Mutating a nanobody against a bacterial glutaredoxin domain

The site on this bacterial glutaredoxin domain-containing protein posed a mixed chemical problem. Exposed proline, phenylalanine and valine side chains lay beside arginines on a helix, flanked by loops rich in polar groups. A binder had to cover the nonpolar surface without leaving nearby charges and hydrogen-bonding groups unpaired.

Target sequence: MVKLNDGSEVELELFKFDSCPFCVRVLRKIQELGVEGITLRDTMREPGANAELIERGGKRQVPCLFIDGKAMYESGDINAWLQANVAG

Starting nanobody sequence: QWQLVESGGGLVQAGGSLRLSCTASGRIGSVIISGWYRQTAGNEREWVAFIERGGTTNYADSVKGRFTISRDNAKNTVYLQMNSLKPEDTAVYYCARFVGTGYTYGGEHYWGQGTPVTVSS

The predicted pose of the binder on its target:
Amino acid sequence: MVKLNDGSEVELELFKFDSCPFCVRVLRKIQELGVEGITLRDTMREPGANAELIERGGKRQVPCLFIDGKAMYESGDINAWLQANVAG
Amino acid sequence: QWQLVESGGGLVQAGGSLRLSCTASGRIGSVIISGWYRQTAGNEREWVAFIERGGTTNYADSVKGRFTISRDNAKNTVYLQMNSLKPEDTAVYYCARFVGTGYTYGGEHYWGQGTPVTVSS
Repeated sequence: MVKLNDGSEVELELFKFDSCPFCVRVLRKIQELGVEGITLRDTMREPGANAELIERGGKRQVPCLFIDGKAMYESGDINAWLQANVAG
Repeated sequence: QWQLVESGGGLVQAGGSLRLSCTASGRIGSVIISGWYRQTAGNEREWVAFIERGGTTNYADSVKGRFTISRDNAKNTVYLQMNSLKPEDTAVYYCARFVGTGYTYGGEHYWGQGTPVTVSS
């Protein structure tokens, strides 16, 4: 669970792989903001993760952030959401 | 029809420098990220450096401080300046360009043919 700026808590789950340049953008933002508690899912190393991403999110695309199970694609949108909600 | 053409590879002594170039031979759509990867025999390609359309750069830990990525938009060219080269930098270097705002499996990224770099001790 990750505590948001408004005091609520959400489950954050990020699907990615390490050599994906768009995923690097999000991982660097997470590091920059000091966000802890995000579950990382590796679509290249974790068996079944890529299939799970497609089934739950509807797209064969990374990165994807699940916010209490709701998919958010597009690294720019993900980073804007993180900046607005988990960085004081 | 699109092609990315790398140049600048070769044989260099440890401690030396090389500058790789990657020029697109036509117009690739809305390129968001340009970058360099490298590959040794029997291994998967690994990322080396990225530069984003807005100018932000990212480097793999193994090359940070020694390599610099830059671009010249007028020439549609991306460069990798490699300084303080080590034998472990020996690889085939590939440039890549990524269109769109996410990595779609099976689409929307472009690769060069590769340029070999050998760093001798």

Residues are numbered sequentially along each chain, not by an antibody scheme. All structures and binding changes were predicted by computer, and none was measured experimentally. Each trial mutated the template, meaning the best design so far, and was compared with it.

Trial 1 made I33->V/F98->Y, in CDR1 and CDR3. Both original residues rested on target P21 and F22, and I33 also reached target R25. Computed binding went down sharply, and the complex could not be modelled reliably. Shortening one side chain and adding a hydroxyl to the other may have spoiled a close nonpolar fit, though their effects could not be separated.

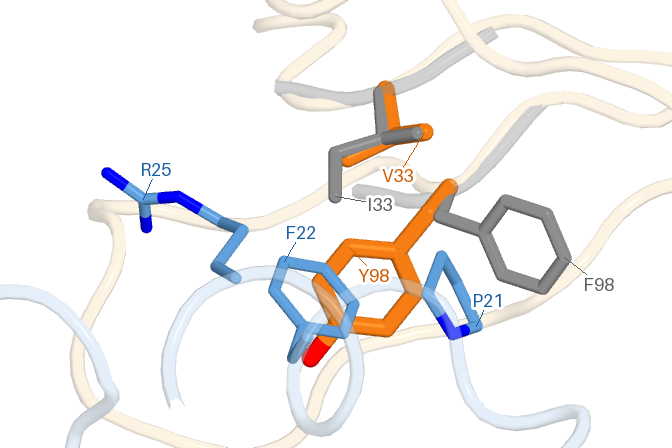
I33->V/F98->Y laid onto the template's pose, with old side chains gray, new ones orange, and target P21, F22 and R25 blue. Each close-up shows one of several predicted models, with close polar atoms joined by dashes; only those that persist from model to model count as bonds in the text.

Trial 2 introduced I32->E in CDR1, where isoleucine touched target F22. Computed binding went up. Glutamate kept that contact and also lay against target R25, forming a salt bridge. It probably suited this boundary because its methylenes could meet the ring while its carboxylate paired with the arginine. This variant became the template.

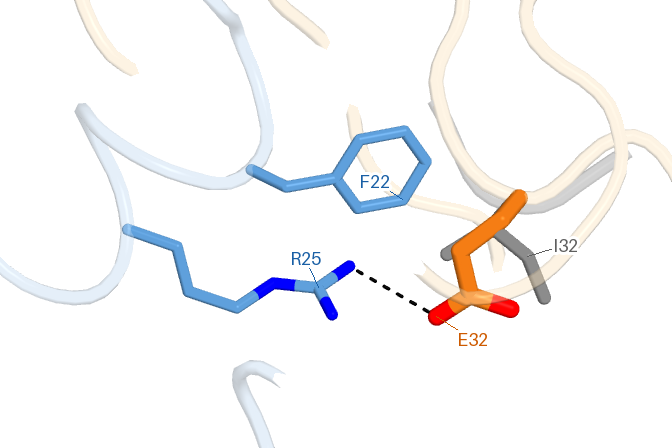
I32->E beside target F22 and R25.

Trial 3 tested F50->Y/Y103->M. In CDR2, F50 covered target P21 and V24, while Y103 in CDR3 contacted target F17, C20 and V62 and shared a backbone hydrogen bond with that valine. Computed binding went far down, leaving no dependable pose. A hydroxyl on the nonpolar patch or the loss of the CDR3 ring could have been responsible.

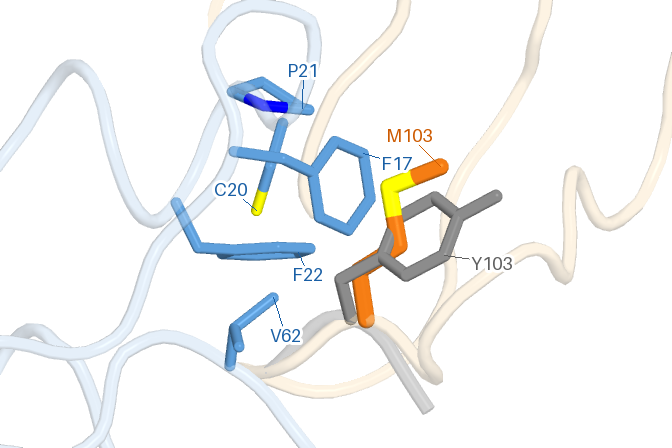
Y103->M with target F17, C20, P21, F22 and V62.

In trial 4, T101->S altered a CDR3 residue that hydrogen-bonded to target E74. Computed binding held about steady. Serine made the same bond, suggesting that threonine's methyl group added little. The template kept threonine.

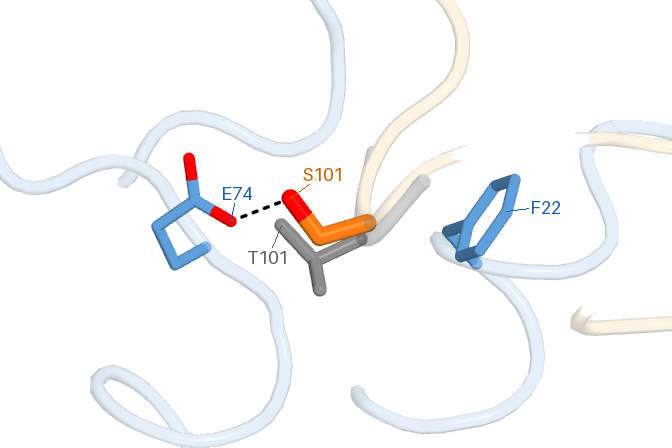
T101->S near target F22 and E74.

Trial 5 used F50->V to replace the ring lying over target P21 and V24. Computed binding went down. Valine only grazed the proline, so it was probably too short to cover the patch despite being hydrophobic.

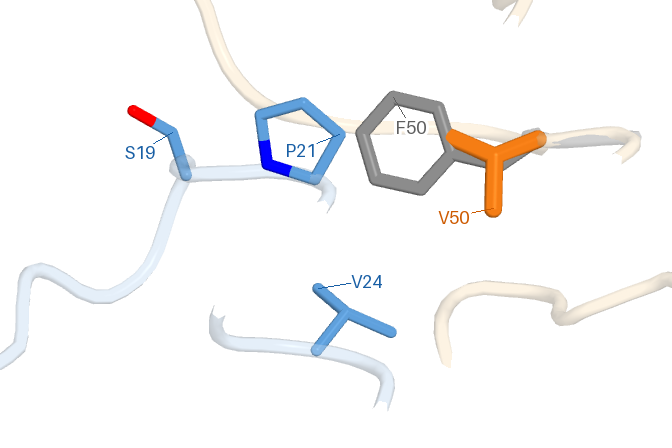
F50->V with target S19, P21 and V24.

Trial 6 combined G100->M/Y105->I in CDR3. The glycine had scarcely met target F22, whereas the tyrosine contacted target F17, N50, R60 and V62, with hydrogen bonds to target T43 and, backbone to backbone, R60. The pair sent computed binding down. Methionine gained no real contact, and isoleucine retained only the interactions with target N50 and R60. Binder T104 also lost its hydrogen bond to target Q61. Neither mutation could be blamed individually.

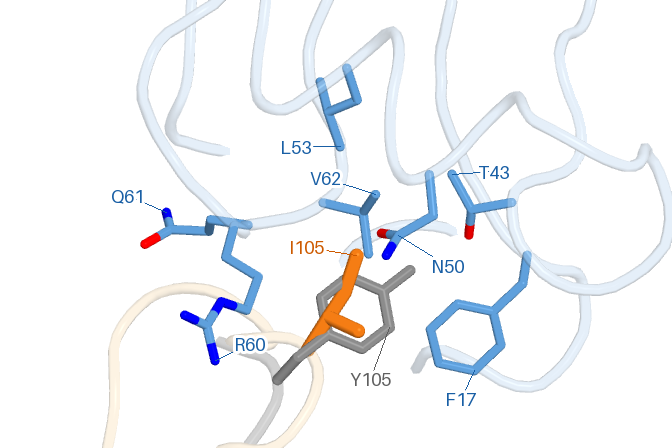
Y105->I among target F17, T43, N50, R60 and V62.

Trial 7 made G100->W/T101->N, changing the glycine near target F22 and the threonine bonded to target E74. Computed binding went down steeply. With no reliable complex to inspect, crowding of the CDR3 loop by tryptophan was only a possible explanation.

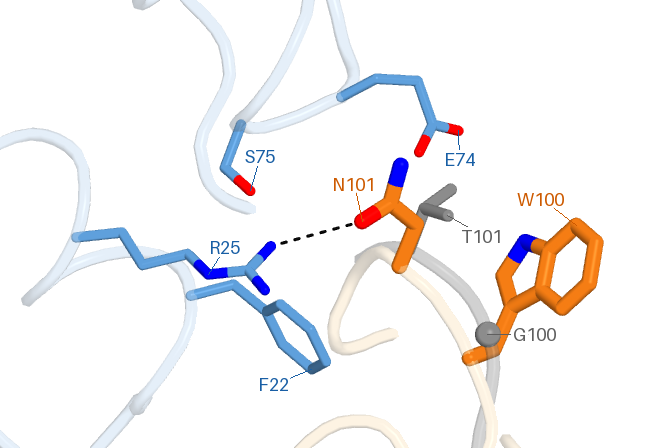
G100->W/T101->N with target F22, R25, E74 and S75.

Trial 8 put F50->P at the position covering target P21 and V24. Computed binding went down by a wide margin, and the nanobody could not be placed with confidence. Proline lacks both the ring's reach and a backbone NH, so it may have distorted the binder's strand as well as uncovering the patch.

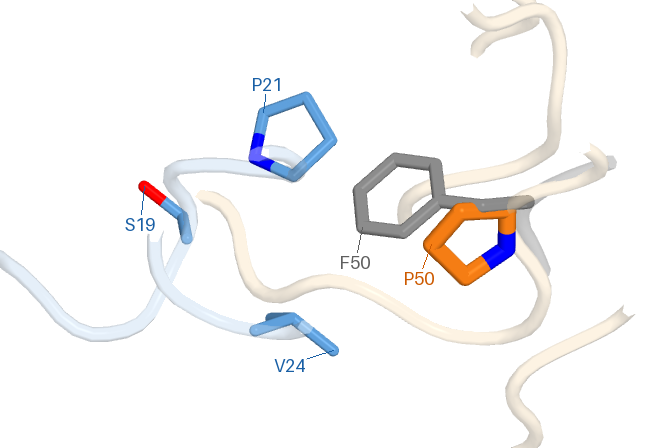
F50->P near target S19, P21 and V24.

In trial 9, G102->A added a methyl group to a CDR3 glycine that brushed target F22, Q61, V62 and E74. Computed binding was essentially unchanged. Alanine settled against target Q61, but binder T104 traded its hydrogen bond there for packing, and binder Y105 lost target F17 and N50. Gains and losses apparently cancelled, and the template stayed as it was.

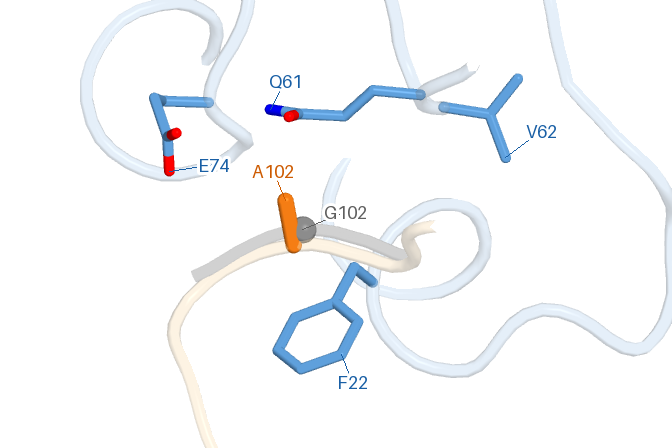
G102->A with target F22, Q61, V62 and E74.

Trial 10 tested G100->W alone, at the glycine on the fringe of target F22. Computed binding went down heavily, with no trustworthy pose. Tryptophan was thus sufficient for a loss like that in trial 7, perhaps because the loop needed glycine's small size or backbone freedom.

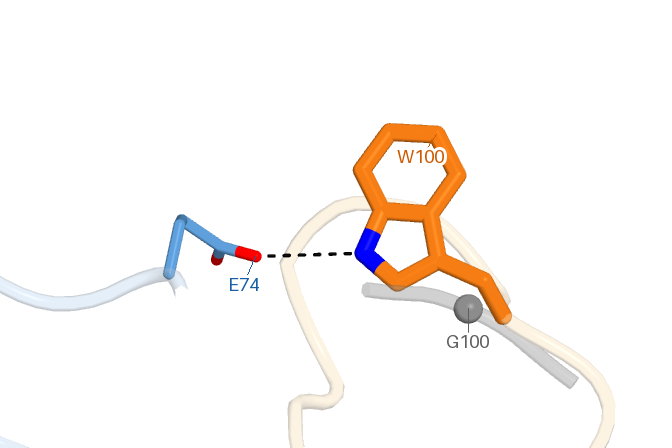
G100->W near target E74.

Trial 11 made G102->L, where glycine had lightly touched target F22, Q61, V62 and E74. Computed binding went down. Leucine contacted target Q61 and E74, but hydrogen bonds from binder T104 to target Q61 and binder Y105 to target R60 disappeared, as did a salt bridge between binder E44 and target R45. The added bulk probably displaced its neighbors.

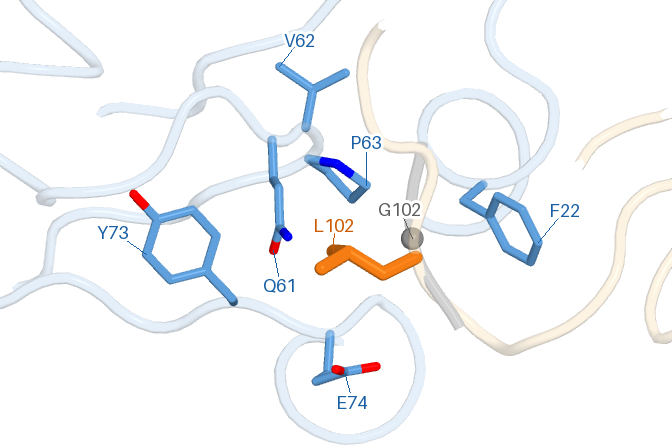
G102->L among target F22, Q61, V62 and E74.

Trial 12 placed an aromatic ring at the same lightly engaged position with G102->W. Here too, computed binding went down. Tryptophan lay against target Q61 and E74 and hydrogen-bonded to the glutamine, while binder T104 lost its own bond to it. Binder W47 and N58 also lost contact with target S19 and V24, respectively, suggesting that making room for the ring shifted the wider interface.

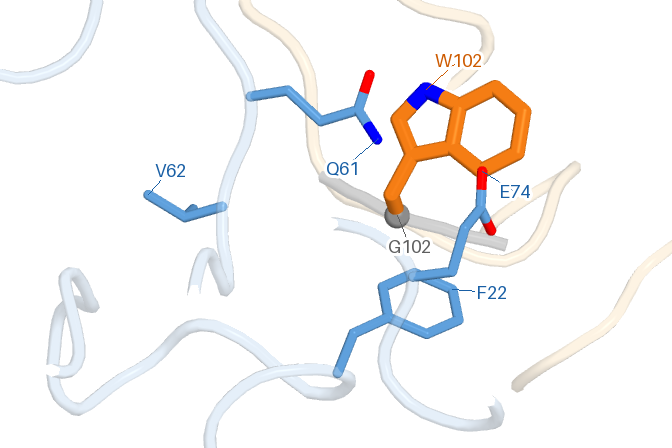
G102->W with target F22, Q61, V62 and E74.

In trial 13, I33->Y enlarged the CDR1 residue seated on target P21 and F22. Computed binding went far down, and no credible complex emerged. Tyrosine was plausibly too large for the space that isoleucine filled.

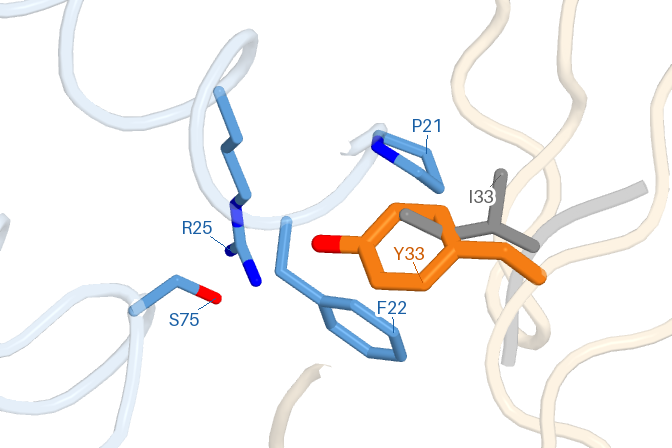
I33->Y near target P21, F22, R25 and S75.

Trial 14 made G100->S/G102->A. Both glycines skimmed target F22, and the second also approached target Q61, V62 and E74. Computed binding went down. Serine gained no contact and alanine met target Q61, while binder E32 lost its salt bridge and binder Y105 lost target N50 and V62. Since alanine alone had been neutral, the cost probably came from serine or from removing both glycines together.

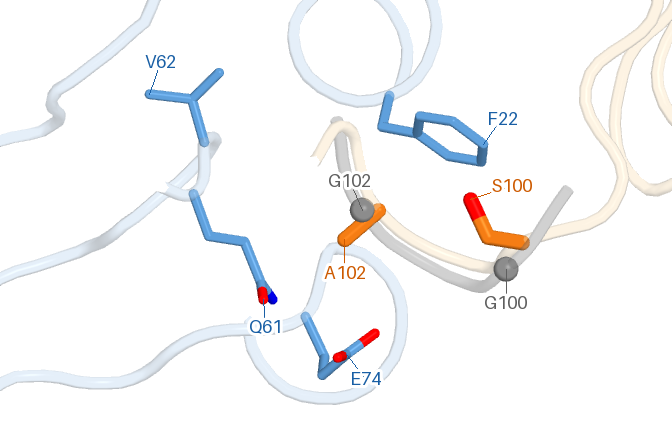
G100->S/G102->A with target F22, Q61, V62 and E74.

Trial 15 paired N58->Y/Y105->P. The CDR2 asparagine touched target V24, and the CDR3 tyrosine engaged target F17, T43, N50, R60 and V62. Computed binding went up. The new Y58 stretched across target V24, R25 and R28, whereas P105 kept only packing against target R60. Broader coverage of the helix or a stiffer CDR3 may have outweighed the lost contacts, but neither mutation was tested alone. Both entered the template.

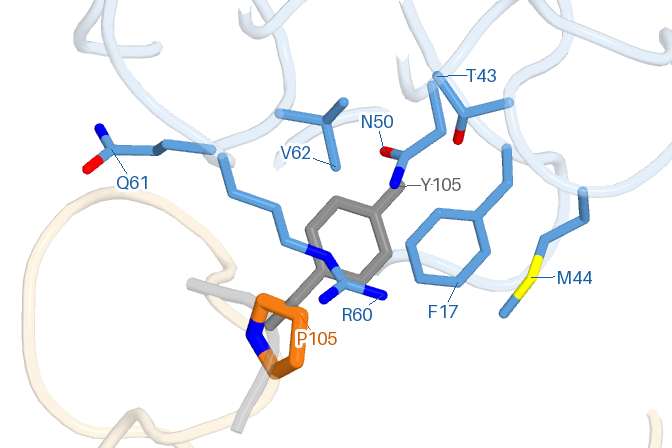
Y105->P among target F17, T43, N50, R60 and V62.

In trial 16, T101->Q lengthened the residue that hydrogen-bonded to target E74. This moved computed binding up. Glutamine lay along that glutamate and hydrogen-bonded to target R25, S75 and the backbone of G76, while its own backbone also bonded to target S75. Its amide probably reached partners too distant for threonine or serine. Binder Y103 lost contact with target C20, but the variant became the template.

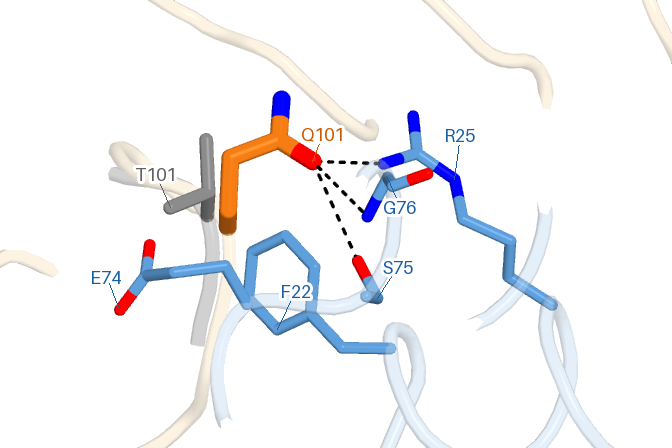
T101->Q with target F22, R25, E74, S75 and G76.

Trial 17 made V99->W/T104->Q in CDR3, where valine hardly reached target F22 and threonine now rested against target Q61. Computed binding stayed about level. Tryptophan remained peripheral, and glutamine added a hydrogen bond to target Q61, perhaps worth little in competition with water. Neither mutation was kept.

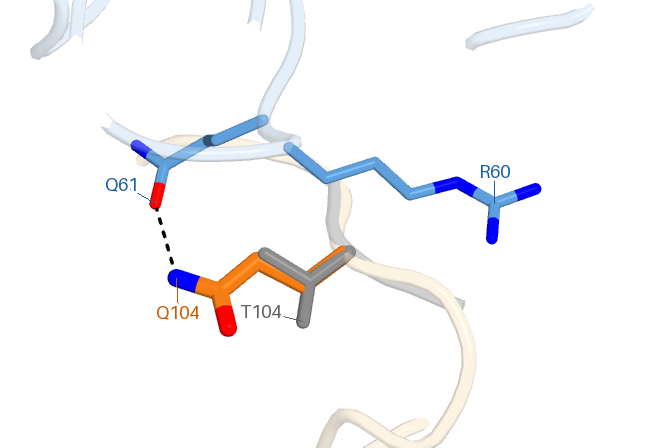
T104->Q beside target R60 and Q61.

The best design was the template from trial 16, carrying I32->E/N58->Y/T101->Q/Y105->P. Its computed binding was far above that of the starting nanobody, and its interface was predicted with confidence.

Final sequence: QWQLVESGGGLVQAGGSLRLSCTASGRIGSVEISGWYRQTAGNEREWVAFIERGGTTYYADSVKGRFTISRDNAKNTVYLQMNSLKPEDTAVYYCARFVGQGYTPGGEHYWGQGTPVTVSS

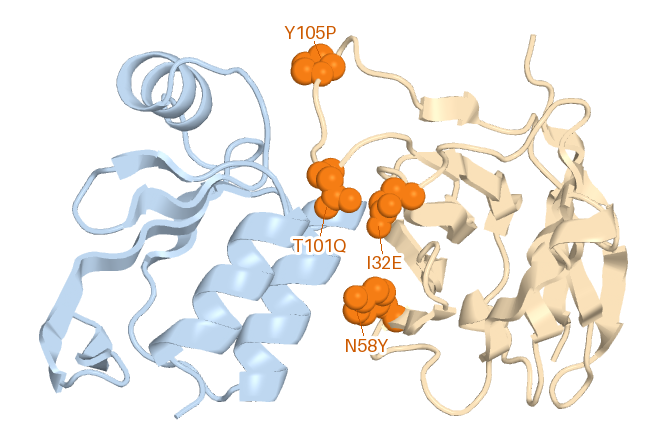
The final complex, with the target pale blue, the binder pale orange, and side chains that differ from the start as orange spheres.

Overall, the predictions favored a closely fitted nonpolar core of binder I33, F50 and F98 over target P21, F22 and V24. Around it, they favored acidic residues at binder 32 and 52 facing target R25, and a long polar glutamine at binder 101 reaching target S75 and G76. Binder Y58 along the helix was favored together with P105. Binder Y37, Y59 and Y103 retained hydrogen bonds to target S19, R28 and V62, respectively, with the Y103 ring against target F17. The predictions disfavored removing the ring at binder 50, putting tyrosine at 33, replacing glycine at 100, or adding bulky side chains at 102, even when those made new contacts.